# Editing a minibinder against the toxin RelE

The surface this binder covers brings together a stretch of helix, parts of the strands and neighbouring loops, with a mix of aromatic, aliphatic and positively charged side chains. It belongs to the addiction module toxin RelE from the Patescibacteria group.

Target sequence: MTYQIQVQKSAKKQLDKIPSIYRSKIGKAIDSLAFDPFQGKKLEGELRGNYSIRVWPYRIIYQIYKKELIVLIIEVGHRQGIY

The binder has 65 residues and two helices.

Starting sequence: MTKEEIKEFEKNGIKILPLEIEAAKALVINAINAGDKKQTKKSLDELIQLKKDLQSAIDIYEELQ

In silico complex, binder last:
Amino acid sequence: MTYQIQVQKSAKKQLDKIPSIYRSKIGKAIDSLAFDPFQGKKLEGELRGNYSIRVWPYRIIYQIYKKELIVLIIEVGHRQGIY
Amino acid sequence: MTKEEIKEFEKNGIKILPLEIEAAKALVINAINAGDKKQTKKSLDELIQLKKDLQSAIDIYEELQ
């Protein structure tokens, strides 16, 4: 059972600005979420309902829609720029 | 970013991440001593992630040599 990866428009724009060496590693990490989206860190506080994975030096924030089998990538940001 | 800019960024990461790892170790110890199991798990996961980050910085730096 695998999830469909969908990338929100804003996250797509963020990915386009990232150098290819990092983007390749980010892409592999995002693809892995199709097989296990719960591997990420469950976020709390204002980001409640979201998950994150970290791919140095970036962080990927996403949501899981279990019924639809969708992983929605909502943000890809540099470690410092997200915070 | 140019290849040279990426190399300089990763070189700095290789210098700084060991310092962050030592600070993260202290946070794990503090959480354990406080008996806060939720914070212990959270801080330990961060320590593990920082070690992965360091290895990634090293791998990228060496790939660009």

Every structure and outcome here is computed rather than measured, with each effect judged by comparing predicted interfaces. Each variant is made from the current lead, the best design so far, and compared with it. Edited residues always belong to the binder.

## Gly13 to Ala

What happens to binding if we change Gly13 to Ala?

Prediction: It improves. The starting design has no reliable placement on RelE, whereas this variant settles with Ala13, in helix 1, against the target's Trp56. Alanine probably helps by steadying the helix and offering the ring a methyl group. This variant becomes the current lead.

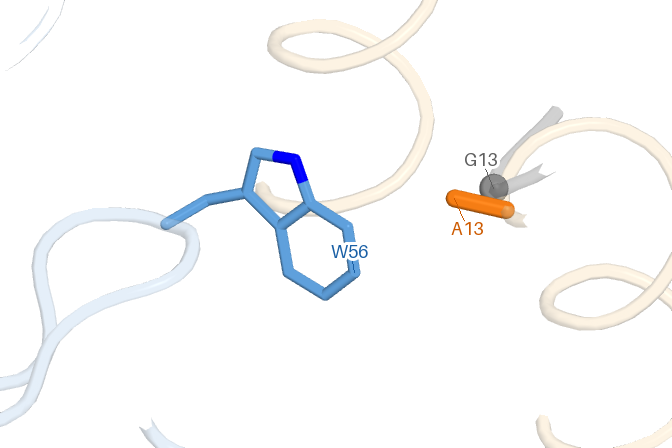
Gly13 to Ala beside target Trp56, with the old residue in gray, the new in orange and the target's in blue. Dashes in these pictures mark polar contacts in a single prediction; the text counts only contacts that most of the models share.

## Gln49 to Tyr and Leu64 to Asp

True or false: changing Gln49 to Tyr and Leu64 to Asp would outperform the current lead.

Prediction: False, it would fall far short. In the lead, these helix 2 residues rest against the target's Arg54 and Ile21, respectively. The variant has no dependable pose. A bulky ring or a charge beside a hydrophobic partner could each be responsible.

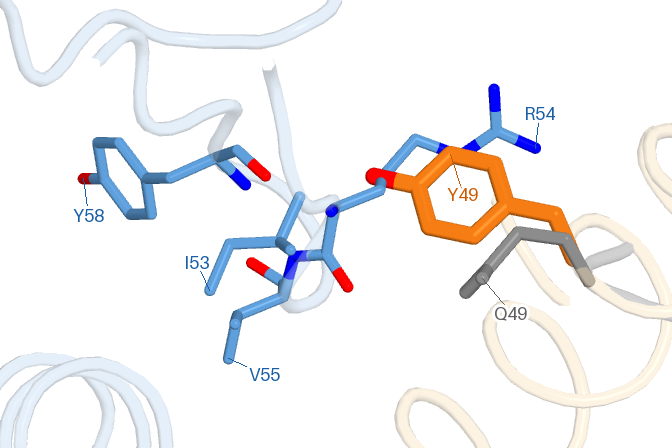
Gln49 to Tyr, overlaid on the lead's pose near target Ile53, Arg54, Val55 and Tyr58.

## Asp53 to Gln

Is the Asp53 to Gln variant worth pursuing?

Prediction: No, it binds far worse. Asp53, in helix 2, forms a salt bridge with target Arg54 and touches target Trp56. Neutral glutamine cannot keep that charge pairing, which may be why the binder no longer docks convincingly.

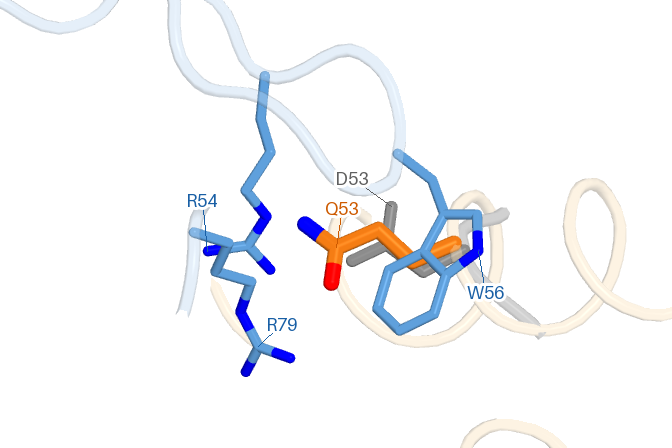
Asp53 to Gln, overlaid on the lead's pose near target Arg54, Trp56 and Arg79.

## Glu10 to Ser

Would swapping the current lead for the Glu10 to Ser variant improve our hit?

Prediction: No, it is a setback. Glu10 reaches from helix 1 to hydrogen-bond with the target's Tyr22 and Trp56, and also leans on that tyrosine. With serine, probably too short to span both partners, the placement becomes uncertain.

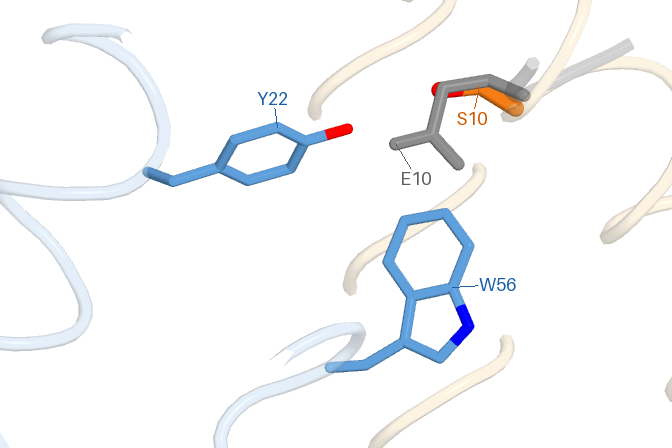
Glu10 to Ser beside target Tyr22 and Trp56.

## Ala13 to Gln

How would you describe the impact of Ala13 to Gln on binding?

Prediction: Strongly negative, most likely. Ala13 sits against target Trp56, and with glutamine no clear pose emerges. Since alanine beats both glycine and glutamine, there seems to be room for a methyl group and little more.

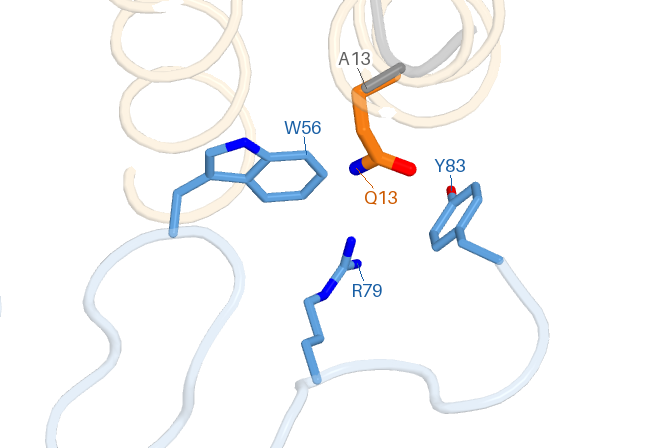
Ala13 to Gln, overlaid on the lead's pose near target Trp56, Arg79 and Tyr83.

## Ile16 to Ala and Glu46 to Leu

What happens to binding with Ile16 to Ala and Glu46 to Leu?

Prediction: It gets much weaker. Ile16, in helix 1, only grazes target Tyr83, while Glu46, in helix 2, makes a salt bridge to target Arg54. The variant cannot be placed reliably. Losing the bridge is a plausible cause, though the edits are not tested separately.

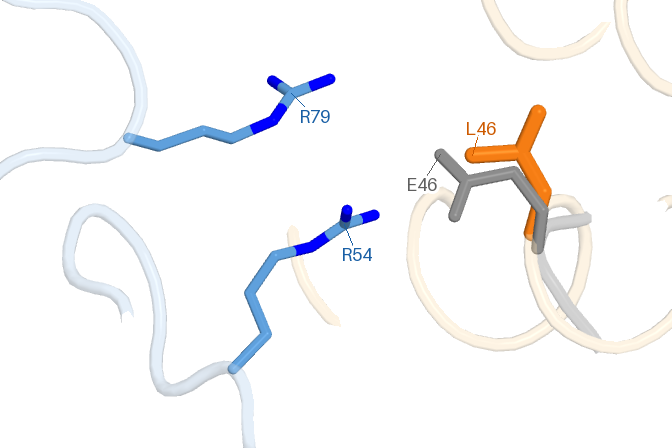
Glu46 to Leu, overlaid on the lead's pose near target Arg54 and Arg79.

## Ser56 to Val and Ile60 to Ser

True or false: changing Ser56 to Val and Ile60 to Ser would beat the current lead.

Prediction: False, it would do far worse. On helix 2, the binder's Ser56 meets the target's Trp56, and Ile60 lies against target Tyr22 and Lys25. The variant lacks a settled pose. Valine may crowd the tryptophan, serine may give up hydrophobic contact, or both.

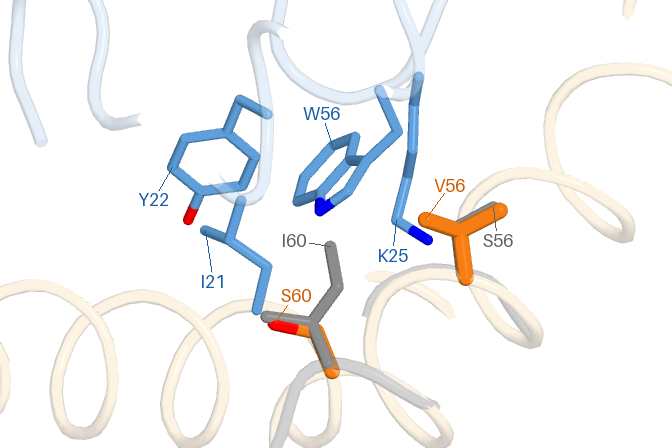
Ser56 to Val and Ile60 to Ser, overlaid on the lead's pose near target Ile21, Tyr22, Lys25 and Trp56.

## Phe9 to Glu

Is the Phe9 to Glu variant worth pursuing?

Prediction: No, it binds worse. Phe9, in helix 1, nestles among the target's Trp56, Pro57, His78 and Tyr83. Glutamate merely brushes the last two, suggesting that a charged chain is a poor substitute in this ring-lined pocket.

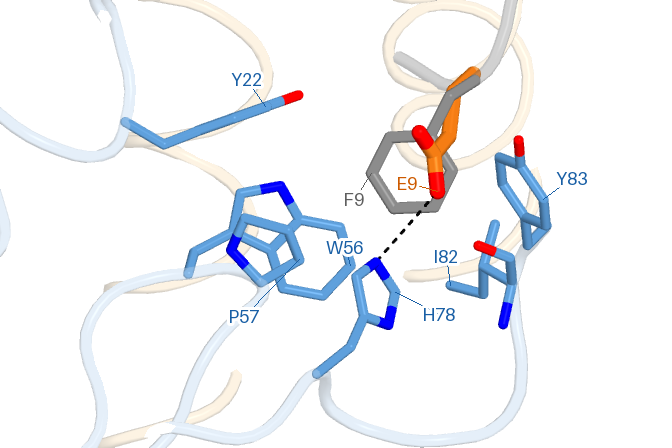
Phe9 to Glu among target Trp56, Pro57, His78 and Tyr83.

## Ile16 to Ser

Would moving to the Ile16 to Ser variant improve our hit?

Prediction: Yes, it is an improvement. Isoleucine skims target Tyr83, and serine makes no lasting target contact, so the contacts do not explain the gain. A polar residue may simply suit the interface's edge. Ser16 joins Ala13 in the current lead.

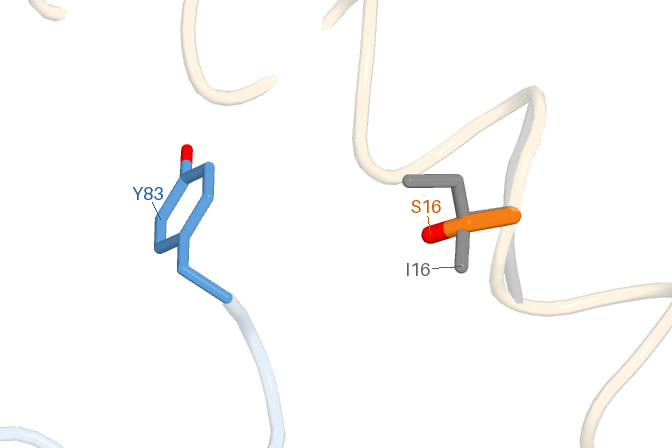
Ile16 to Ser near target Tyr83.

## Leu27 to Ala and Lys42 to Glu

How would you describe the impact of Leu27 to Ala with Lys42 to Glu?

Prediction: Positive, most likely. Neither position 27 in helix 1 nor position 42 in helix 2 holds a target contact, before or after. Elsewhere, binder Phe9 gains contact with target Gln80, while binder Glu10 and Ile60 stop packing against target Tyr22 and Lys25, respectively. Extra negative charge might suit this basic target, but neither edit can be credited alone. Both are carried forward.

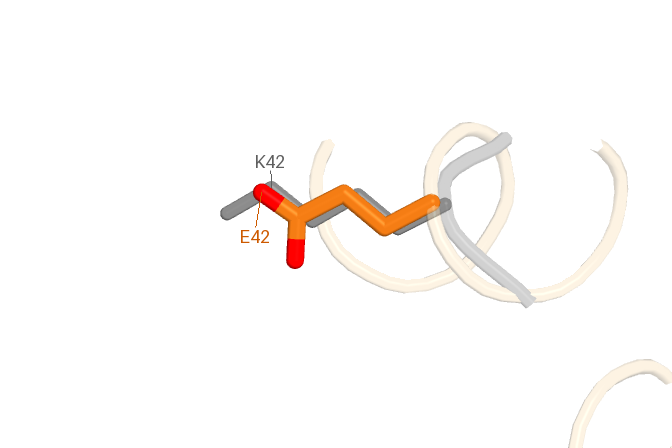
Lys42 to Glu, with no target residue close enough to draw.

## Leu64 to Tyr

What happens to binding if we change Leu64 to Tyr?

Prediction: It gets much weaker. Both side chains touch target Ile21 from the end of helix 2, though binder Phe9 loses its contact with target Gln80. These small changes do not readily explain so large a drop.

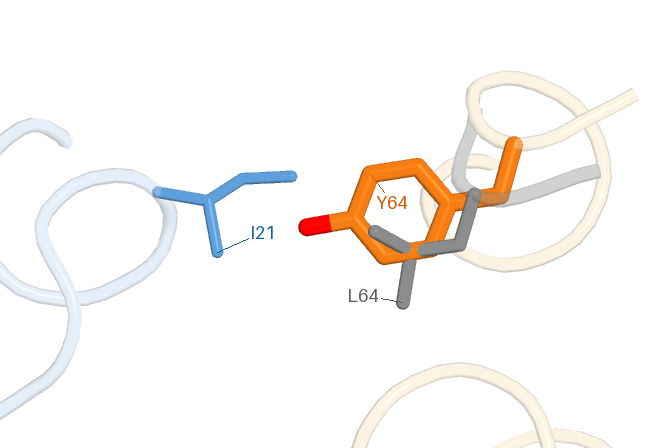
Leu64 to Tyr beside target Ile21.

## Glu10 to Ala and Ile60 to Ser

True or false: changing Glu10 to Ala and Ile60 to Ser would outperform the current lead.

Prediction: False, it would trail by a wide margin. Glu10 hydrogen-bonds to target Tyr22 and Trp56, and Ile60 now covers target Ile21 and Tyr22. Shortening both leaves no trustworthy pose, perhaps because both helices lose their hold around the same tyrosine.

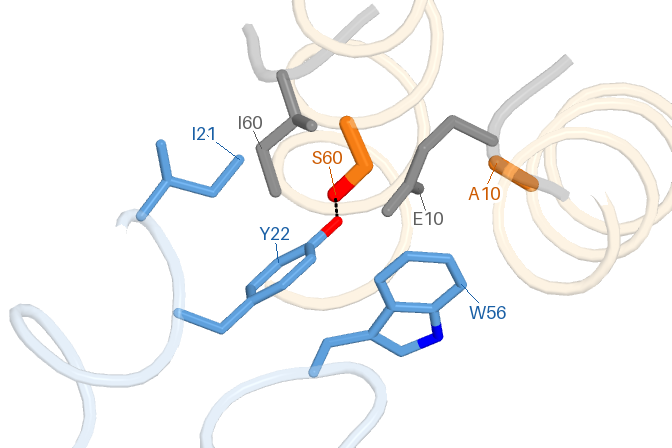
Glu10 to Ala and Ile60 to Ser near target Ile21, Tyr22 and Trp56.

## Phe9 to Thr

Is the Phe9 to Thr variant worth pursuing?

Prediction: No, it binds far worse. Phenylalanine contacts the target's Trp56, Pro57, His78 and Gln80. Threonine keeps none of these and probably leaves the pocket unfilled. Binder Glu10 regains packing with target Tyr22, and binder Ile60 trades target Ile21 for Lys25, without making up the loss.

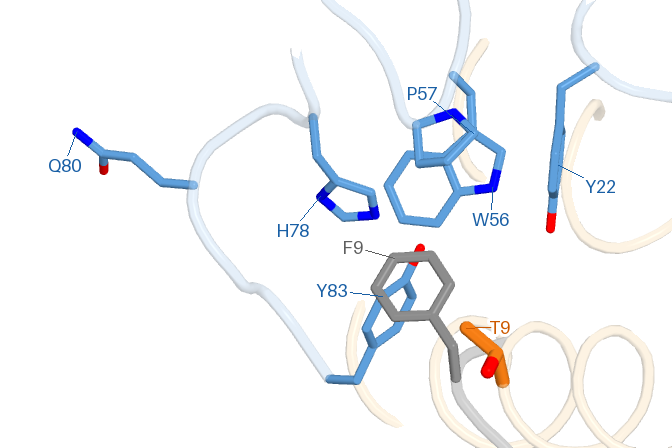
Phe9 to Thr among target Trp56, Pro57, His78 and Gln80.

## Ser56 to Leu

Would swapping in the Ser56 to Leu variant improve our hit?

Prediction: No, it is a large setback. The binder's small serine fits against target Trp56, and with leucine the docking becomes unreliable. Crowding is the likely reason, which would also fit the earlier variant carrying valine here.

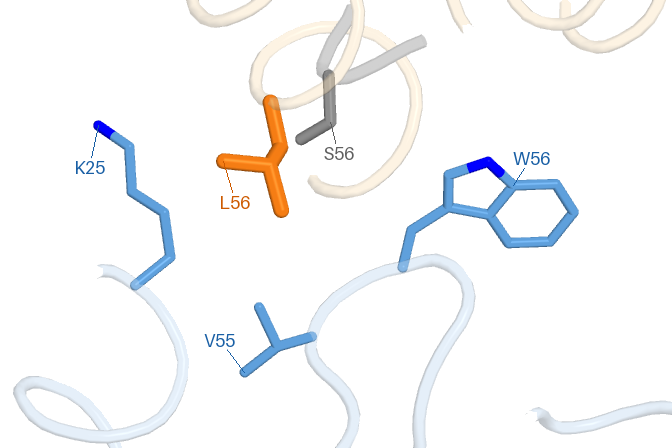
Ser56 to Leu near target Lys25, Val55 and Trp56.

## Ala13 to Arg and Leu50 to Ile

How would you describe the impact of Ala13 to Arg with Leu50 to Ile?

Prediction: Strongly negative, most likely. Ala13 abuts target Trp56, while Leu50, in helix 2, scarcely reaches target Arg54. The variant finds no firm placement. An oversized arginine would echo the glutamine result at position 13, though isoleucine may contribute too.

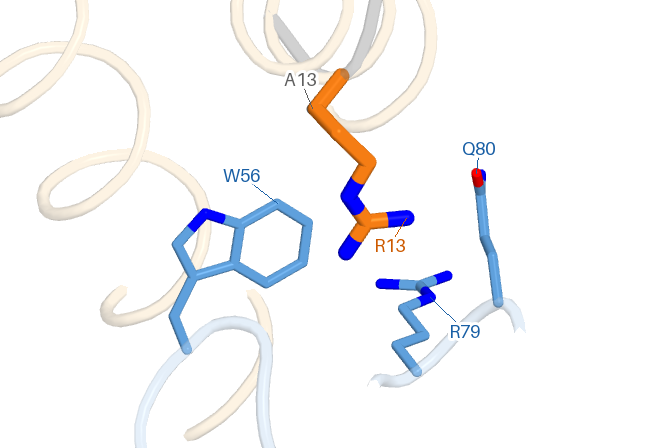
Ala13 to Arg, overlaid on the lead's pose near target Trp56, Arg79 and Gln80.

## Phe9 to Tyr

What happens to binding if we go with Phe9 to Tyr?

Prediction: It gets weaker. Tyrosine keeps the contacts with target Trp56, Pro57 and His78 and adds a hydrogen bond to that histidine, but loses target Gln80. Binder Ile60 again exchanges target Ile21 for Lys25. Accommodating the hydroxyl may cost more than its bond repays.

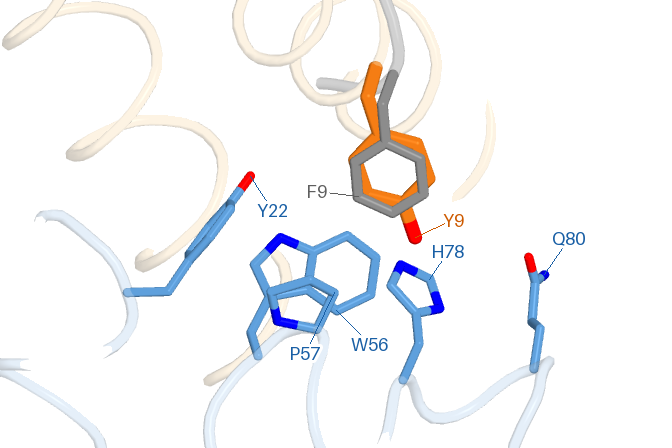
Phe9 to Tyr among target Trp56, Pro57, His78 and Gln80.

## Glu20 to Ala

True or false: the Glu20 to Ala variant would outperform the current lead.

Prediction: False, it would underperform. Glu20, in helix 1, forms a salt bridge with target Arg79, whereas alanine has no stable partner. Binder Asp53 picks up that arginine, perhaps softening the loss. Binder Ile60 also gains target Lys25, while binder Phe9 loses target Gln80.

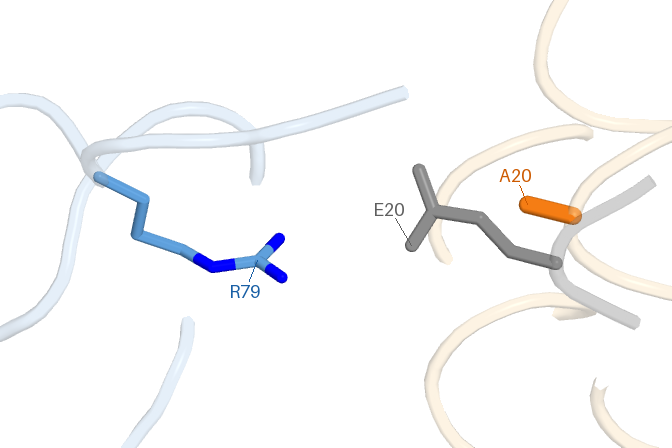
Glu20 to Ala near target Arg79.

## The final design

The best design combines Gly13 to Ala, Ile16 to Ser, Leu27 to Ala and Lys42 to Glu. It has a confidently modelled interface and is predicted to bind far better than the start.

Final sequence: MTKEEIKEFEKNAIKSLPLEIEAAKAAVINAINAGDKKQTKESLDELIQLKKDLQSAIDIYEELQ

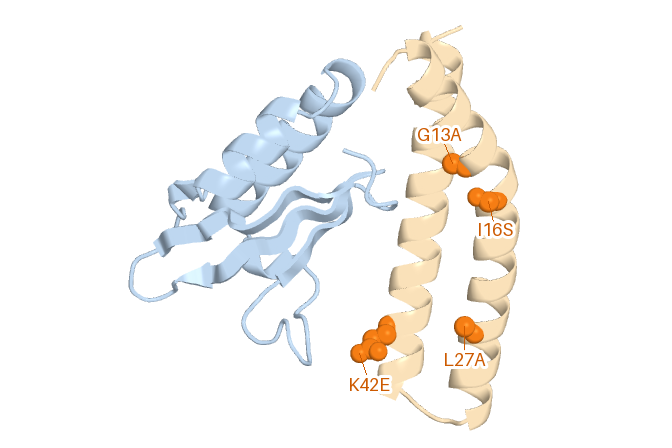
The final complex, with the target pale blue, the binder pale orange and side chains that differ from the start as orange spheres.

## What this target wants from a binder

The predictions favor a close fit around the target's Trp56. On the binder, that means phenylalanine at position 9, alanine at 13 and a small residue such as serine at 56, with Glu10 hydrogen-bonding to target Tyr22 and Trp56.

They also favor acidic partners for the target's arginines: binder Asp53 and probably Glu46 for Arg54, and binder Glu20 for Arg79. The binder's aliphatic Ile60 and Leu64 appear to suit the patch around target Ile21, although Ile60 is only ever edited alongside another residue. At the edge, serine is preferred to isoleucine at binder position 16.

The predictions argue against adding bulk at binder positions 13 and 56, removing the interface's acidic side chains, or putting tyrosine at 64. At position 9 they disfavor losing the ring, and even adding a hydroxyl to it.